# Reading a minibinder's interface with PurS

The starting design is a 93-residue minibinder that lies along a strand of bacterial PurS, a subunit of phosphoribosylformylglycinamidine synthase.

Target sequence: MRKYQAHIYVTLRPSVLDPAGTAVVSGLQHMGYDTVEQVRIGKYIELSLSAQDEDSARQQLNIICDQLLANPVIENYRFDLVEREEVSA

Starting design: GEEEIEGLKEYLNSSLDILKKAKEQKIGKLRFHILAEDSKGELFLIPMGVELKENDSAEEVFKEAVRKFLDFFKERDKKIAEEFKEAFKKYLQ

This is the structural model for those sequences.
Amino acid sequence: MRKYQAHIYVTLRPSVLDPAGTAVVSGLQHMGYDTVEQVRIGKYIELSLSAQDEDSARQQLNIICDQLLANPVIENYRFDLVEREEVSA
Amino acid sequence: GEEEIEGLKEYLNSSLDILKKAKEQKIGKLRFHILAEDSKGELFLIPMGVELKENDSAEEVFKEAVRKFLDFFKERDKKIAEEFKEAFKKYLQ
Repeated sequence: MRKYQAHIYVTLRPSVLDPAGTAVVSGLQHMGYDTVEQVRIGKYIELSLSAQDEDSARQQLNIICDQLLANPVIENYRFDLVEREEVSA
Repeated sequence: GEEEIEGLKEYLNSSLDILKKAKEQKIGKLRFHILAEDSKGELFLIPMGVELKENDSAEEVFKEAVRKFLDFFKERDKKIAEEFKEAFKKYLQ
């Protein structure tokens, strides 16, 4: 079994309403970051997994993203994989 | 307003569900950040990074994430921070 680190980006589809993003941009603009006109809130997730090879790791990640990390009705996802010896060090 | 606060509550509840499910499925170490994308397509992270390890309580890790998120706003706008704190009160208990 080989070890991988995944960098996962979960974002809202463009047409989805985003009240949470509106709250964030209001806070940023109040602090003086008024050049930020819109914010789309999302999730950045790092996780470690073991797999036989990179293709197997991608298959596991697609399942994890589809079933656990993203709502496929309103969100898109993408990820990068990096092979690692150890995650915590 | 109220719609925005409810949106943040919904986002945080969804995030807690992810942490709980990751622990149930024994997915290894997981770190979570809020991702923001501006109108120019530039990505940045709001400083709220938490790590769920195999023996961690998902609820305790989430409470720490909420505290970090509230601290980000507290330093800049006490009124907004107070509104967020009230909305997140159930996650701080």

The binder's first strand pairs with the target's through backbone hydrogen bonds, including those to target R40, G42, Y44 and E46. Its first helix reaches from target A20 and A23 past K43 to L68 and L69, while its second helix rests against the target helix bearing G27 and M31.

All structures and binding effects here are computed rather than measured, and may be mistaken. Each mutant is compared with the working design, the best so far, and every substitution is in the binder.

## L45Y

Problem: Would the L45Y mutant be preferred over the starting design for engaging the target?

Solution: No, neither is predicted to bind better. Leucine and tyrosine at this second-strand position both lean on target Y44. Elsewhere, binder Q25 gains target L68, while contacts with target A23, V24 and H30 lapse. Leucine stays.

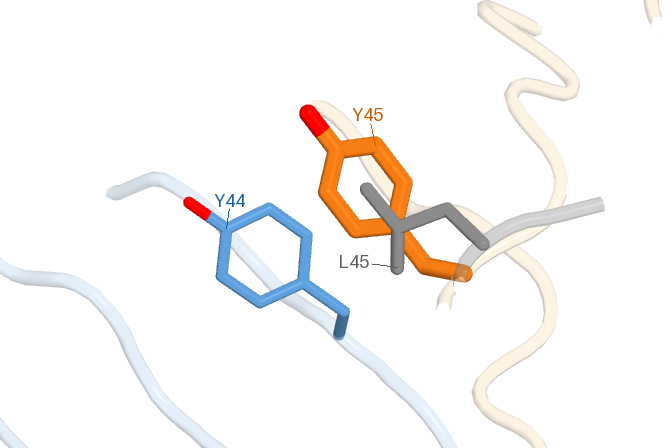
L45Y beside target Y44, with the old side chain gray, the new one orange and the target blue. These views use one predicted model apiece and draw its polar contacts as dashes; the discussion ignores those that don't recur across predictions.

## R31N+I34V

Problem: What is the binding outcome of R31N+I34V?

Solution: Predicted binding is greatly improved. In the first strand, N31 keeps the backbone pairing with target E46 and replaces arginine's packing with a hydrogen bond. The smaller V34 meets target I41, as isoleucine does. Binder F73 also shifts from target G27 and M31 to A23. The strand may fit more comfortably, but this mutant cannot separate the two substitutions. Both enter the working design.

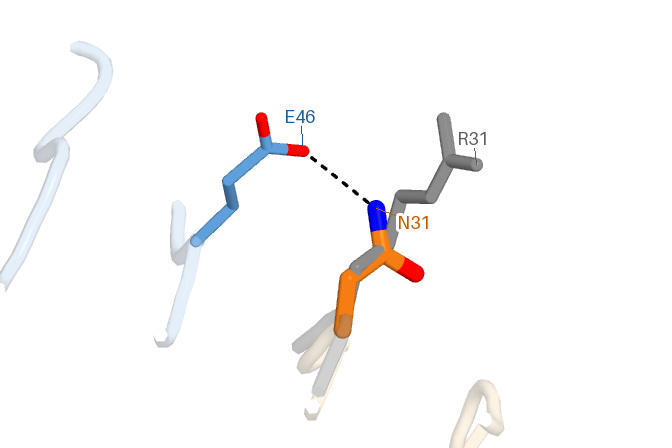
R31N beside target E46.

## L35Q

Problem: Does L35Q reduce the binder's affinity for the target?

Solution: Yes, predicted affinity falls sharply. In the first strand, L35 nestles among target Y9, G42, K43 and Y44 and pairs with the G42 backbone. The mutant cannot be placed reliably on the target, so its contacts are unknown. A polar amide probably suits this site poorly, shedding water without adequate compensation. Leucine stays.

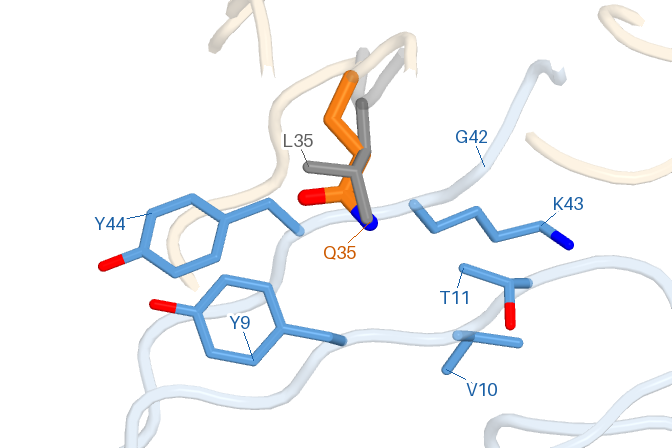
L35Q among target Y9, G42, K43 and Y44.

## R76G

Problem: Is the R76G mutant predicted to bind the target more strongly?

Solution: Yes, it is predicted to bind more strongly. Arginine in the second helix lies against target G27, H30 and M31, whereas glycine hydrogen-bonds to H30 through its backbone. Binder E75 now touches target M31, and binder S14 and D77 hydrogen-bond to target K43 and S26, respectively, although binder N31 loses its extra bond to target E46. Removing the long side chain may let the helices settle together. R76G is carried forward.

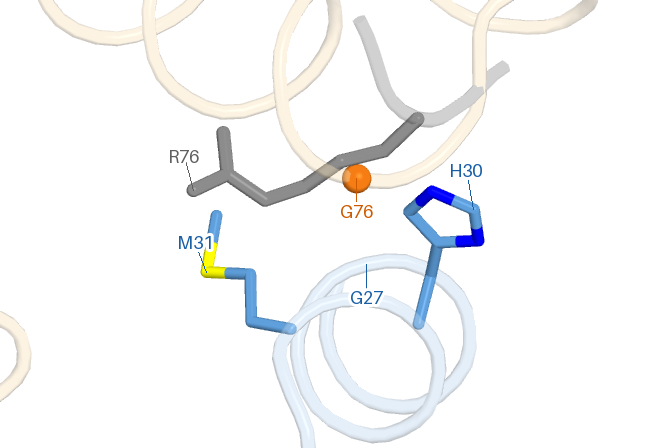
R76G near target G27, H30 and M31.

## E37R

Problem: Would E37R be preferred over the working design?

Solution: No, computed binding is about equal. Either residue pairs with target R40 through the first strand's backbone, which may explain why reversing the charge matters little. Glutamate stays.

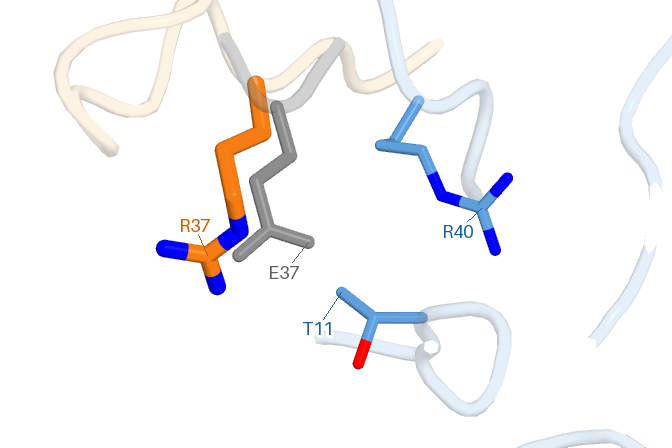
E37R near target T11 and R40.

## Y11R+K21R

Problem: How does Y11R+K21R affect binding?

Solution: Predicted binding is severely impaired. Both positions lie in the first helix. Y11 covers target I41, G42 and K43 and hydrogen-bonds to the G42 backbone. R11 instead touches target L12, forms a salt bridge with D18 and bonds to the I41 backbone. R21 retains lysine's contact with target L68 and adds a bond to the Q67 backbone. The new polar contacts may not repay the loss of aromatic packing, though neither substitution is tested alone. Neither is kept.

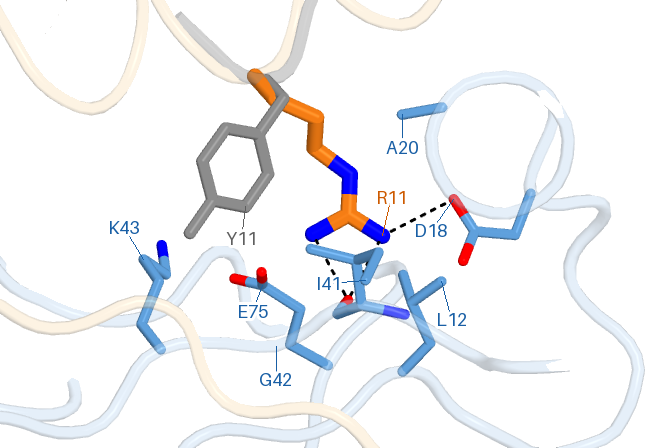
Y11R among target L12, D18, I41, G42 and K43.

## Y11E+I27E

Problem: Does Y11E+I27E reduce affinity?

Solution: Yes, modelled affinity drops steeply. The mutant gives up both the tyrosine ring over target I41, G42 and K43 and the loop isoleucine against target L47, and no dependable bound arrangement emerges. Burying carboxylates at these sites is probably costly, but each substitution's share is unknown. Both are set aside.

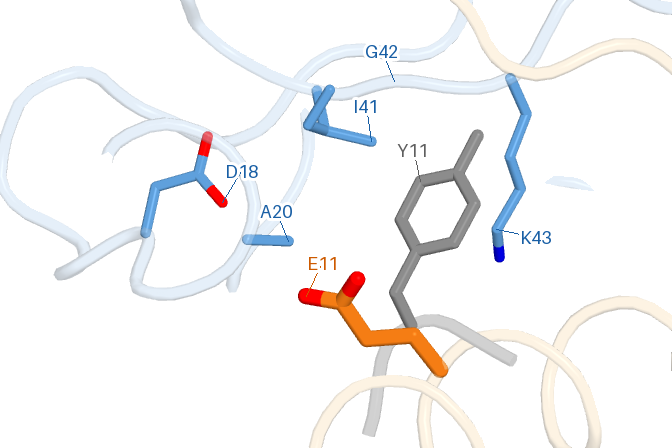
Y11E near target D18, A20, I41, G42 and K43.

## R67K

Problem: Is R67K predicted to strengthen binding?

Solution: No, predicted binding is comparable. Neither residue at this second-helix position makes lasting contact with the target, and the charge is conserved. Arginine stays.

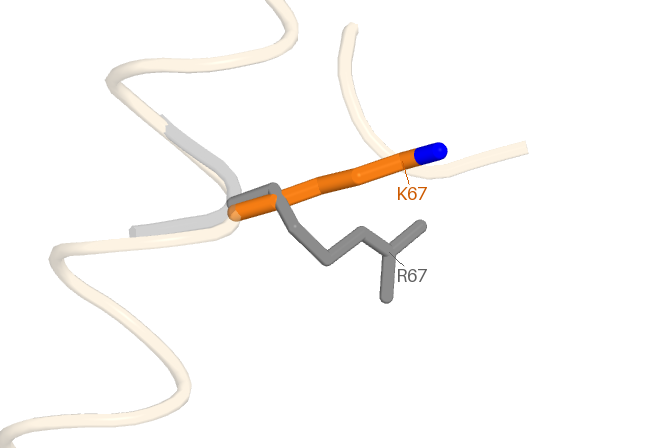
R67K, with no target residue near enough to draw.

## F32L

Problem: Would F32L be preferred over the working design for engaging the target?

Solution: Yes, it is expected to bind better. Phenylalanine and leucine at this first-strand position both sit against target K43 and I45, so the contacts alone do not explain the gain. The smaller, more flexible leucine may fit more easily while remaining hydrophobic. F32L joins the working design.

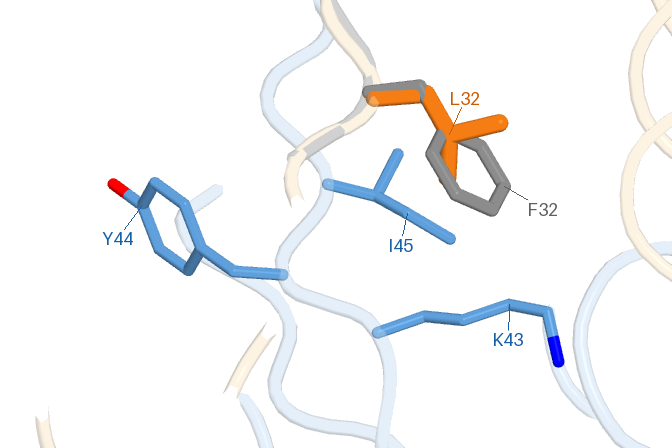
F32L beside target K43, Y44 and I45.

## I80T

Problem: What is the binding outcome of I80T?

Solution: Predicted binding is essentially unchanged. Isoleucine in the third helix touches target A23, while the smaller, polar threonine has no persistent partner. That contact seems dispensable, but with no gain, isoleucine stays.

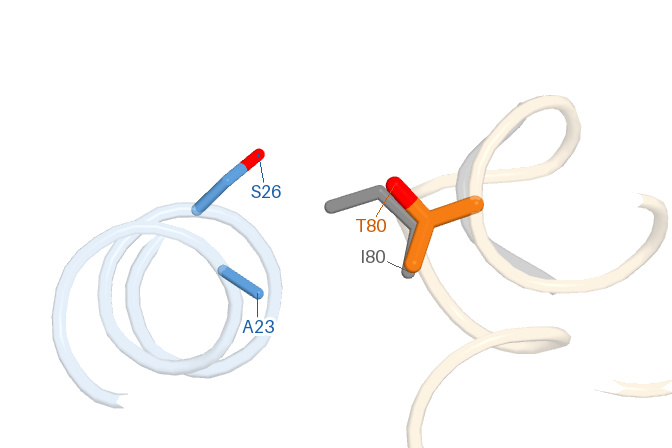
I80T near target A23 and S26.

## N31R+D77Q

Problem: Does N31R+D77Q reduce affinity?

Solution: No, computed affinity holds steady. R31 preserves the strand pairing with target E46 and adds packing and a salt bridge. In the loop after the second helix, Q77 rests against target S26 where aspartate makes a hydrogen bond. The effects may be small or may cancel. Neither substitution is kept.

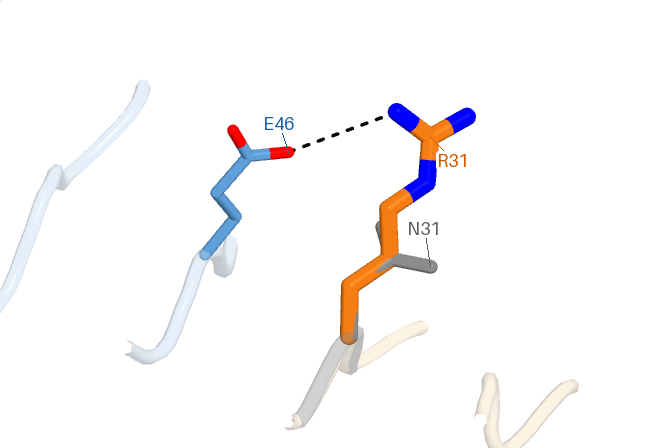
N31R, from the double mutant, beside target E46.

## E4Q

Problem: Is the E4Q mutant predicted to bind more strongly?

Solution: No, the predictions are comparable. Glutamate in the first helix lies against target T22 and A23. Glutamine keeps the A23 contact and hydrogen-bonds to T22, so the negative charge appears unnecessary. The working design retains E4.

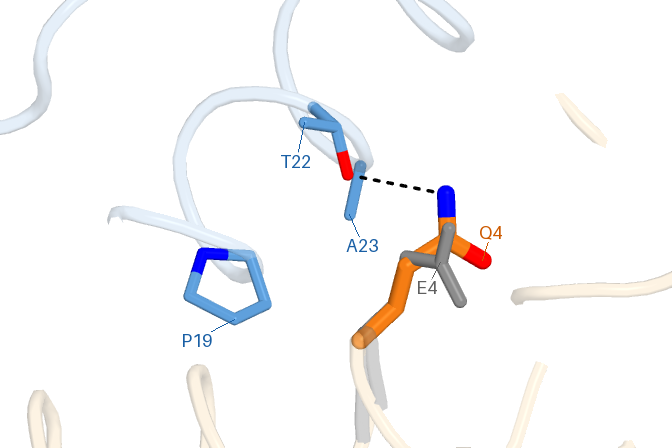
E4Q near target P19, T22 and A23.

## E3P

Problem: Would E3P be preferred over the working design?

Solution: No, neither has a predicted advantage. Both residues only graze target P19. Proline often disrupts helices, but is probably tolerated here because it falls in the opening turn. Glutamate stays.

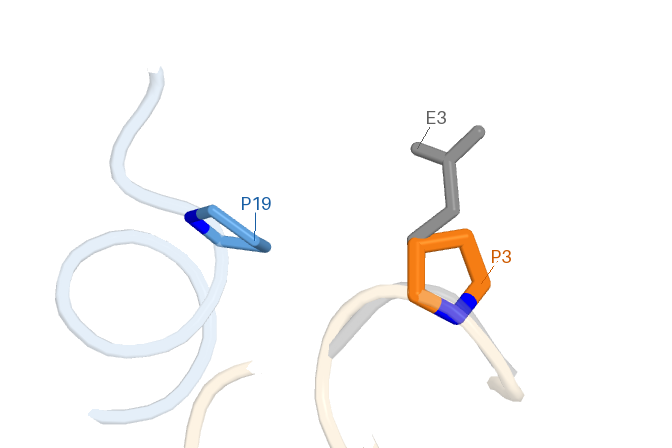
E3P near target P19.

## N31K

Problem: How does N31K affect binding?

Solution: Modelled binding is about the same. Lysine keeps asparagine's strand pairing with target E46 and adds side-chain contact and a salt bridge. The cost of drawing charged groups out of water may offset their attraction. Asparagine stays.

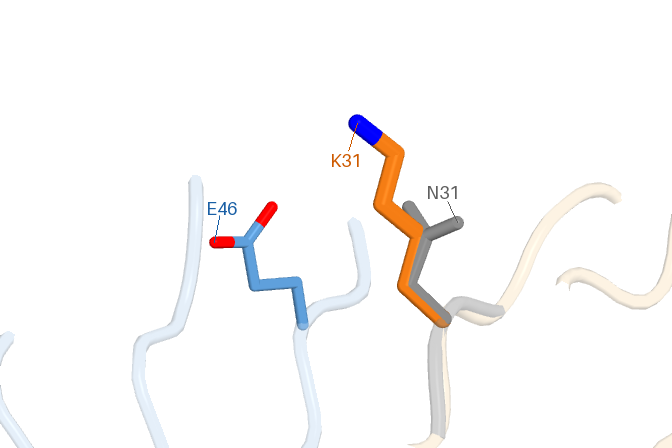
N31K beside target E46.

## D38T

Problem: Does D38T reduce affinity?

Solution: No, predicted affinity is steady. At the end of the first strand, aspartate and threonine alike merely brush target Q38, which probably leaves them little influence. Binder F44 gains a contact with target V39 without evident benefit. Aspartate stays.

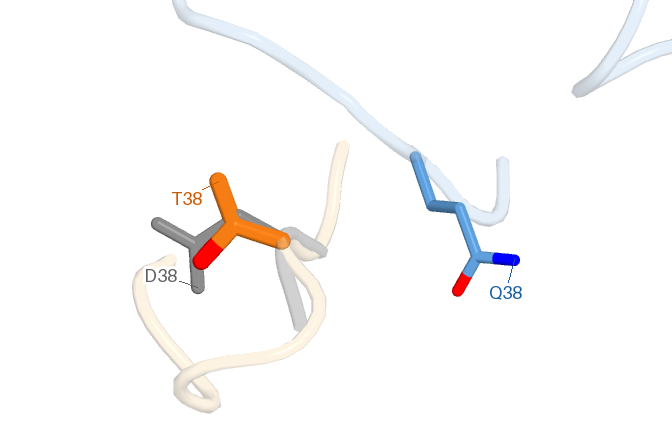
D38T near target Q38.

## N31R

Problem: Is N31R alone predicted to strengthen binding?

Solution: No, predicted binding is comparable. Arginine adds packing and a salt bridge to the backbone bond with target E46, yet asparagine does as well and stays. This hints that I34V drives the gain from R31N+I34V, although the surrounding design has since changed.

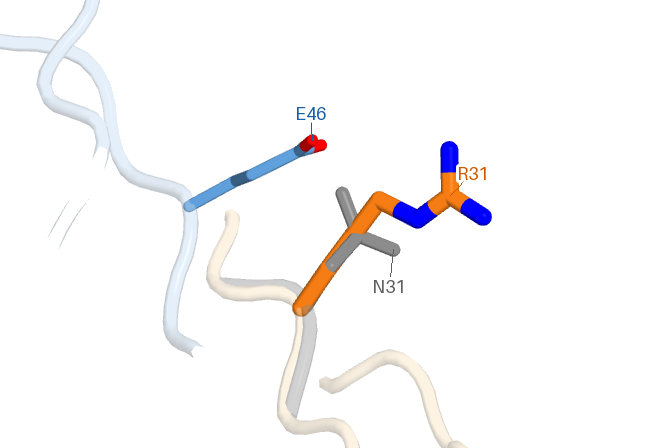
N31R beside target E46.

## D77E

Problem: Would D77E be preferred over the working design?

Solution: No, neither is expected to bind better. The longer loop side chain keeps the hydrogen bond to target S26 and also reaches H30, apparently to little effect. Aspartate stays.

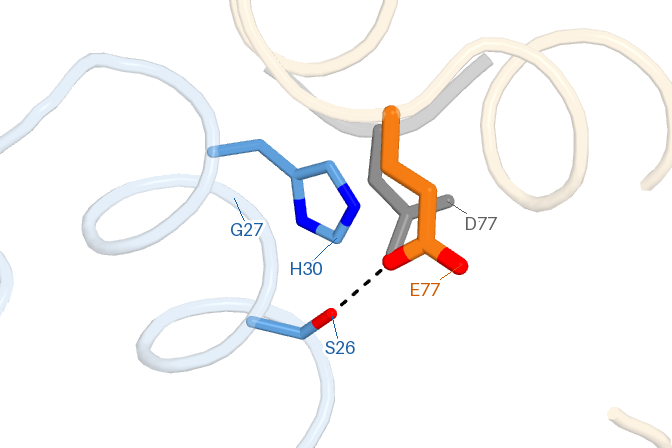
D77E near target S26, G27 and H30.

## R31N+F32L+I34V+R76G

The best design overall carries these four substitutions. It is predicted to bind far better than the start, with a confidently modelled interface.

Final design: GEEEIEGLKEYLNSSLDILKKAKEQKIGKLNLHVLAEDSKGELFLIPMGVELKENDSAEEVFKEAVRKFLDFFKEGDKKIAEEFKEAFKKYLQ

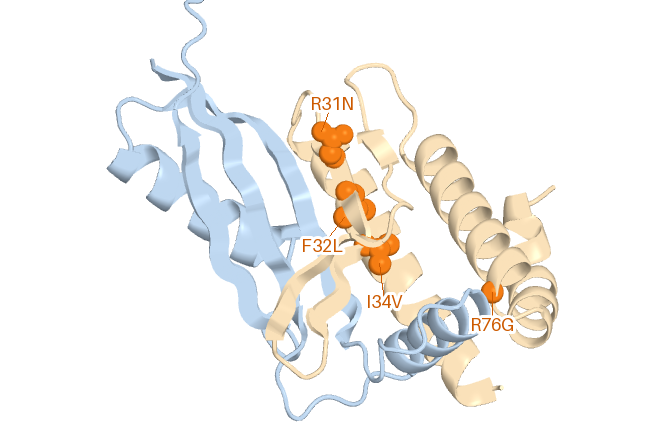
The final complex, with the target pale blue, the binder pale orange and side chains that differ from the start as orange spheres.

## What PurS wants from a binder

The predictions favor a paired strand, with binder positions 31, 33, 35 and 37 making backbone bonds to target E46, Y44, G42 and R40. Along it, they favor moderately sized hydrophobic side chains: L35 beside target Y9 and Y44, leucine over phenylalanine at 32 against target K43 and I45, and probably valine at 34 against target I41.

Around that strand, the favored design keeps aromatic Y11 over target I41, G42 and K43 and hydrophobic I27 against target L47, though the evidence for both comes from double mutants. At binder position 76, facing the target helix, glycine is preferred to arginine.

The predictions argue against putting polar or charged groups into the packing sites at 35 and, less certainly, 11 and 27. Binder positions 3, 4, 31, 37, 38, 45, 67, 77 and 80 tolerate the substitutions tried, and an added salt bridge to target E46 brings no predicted gain.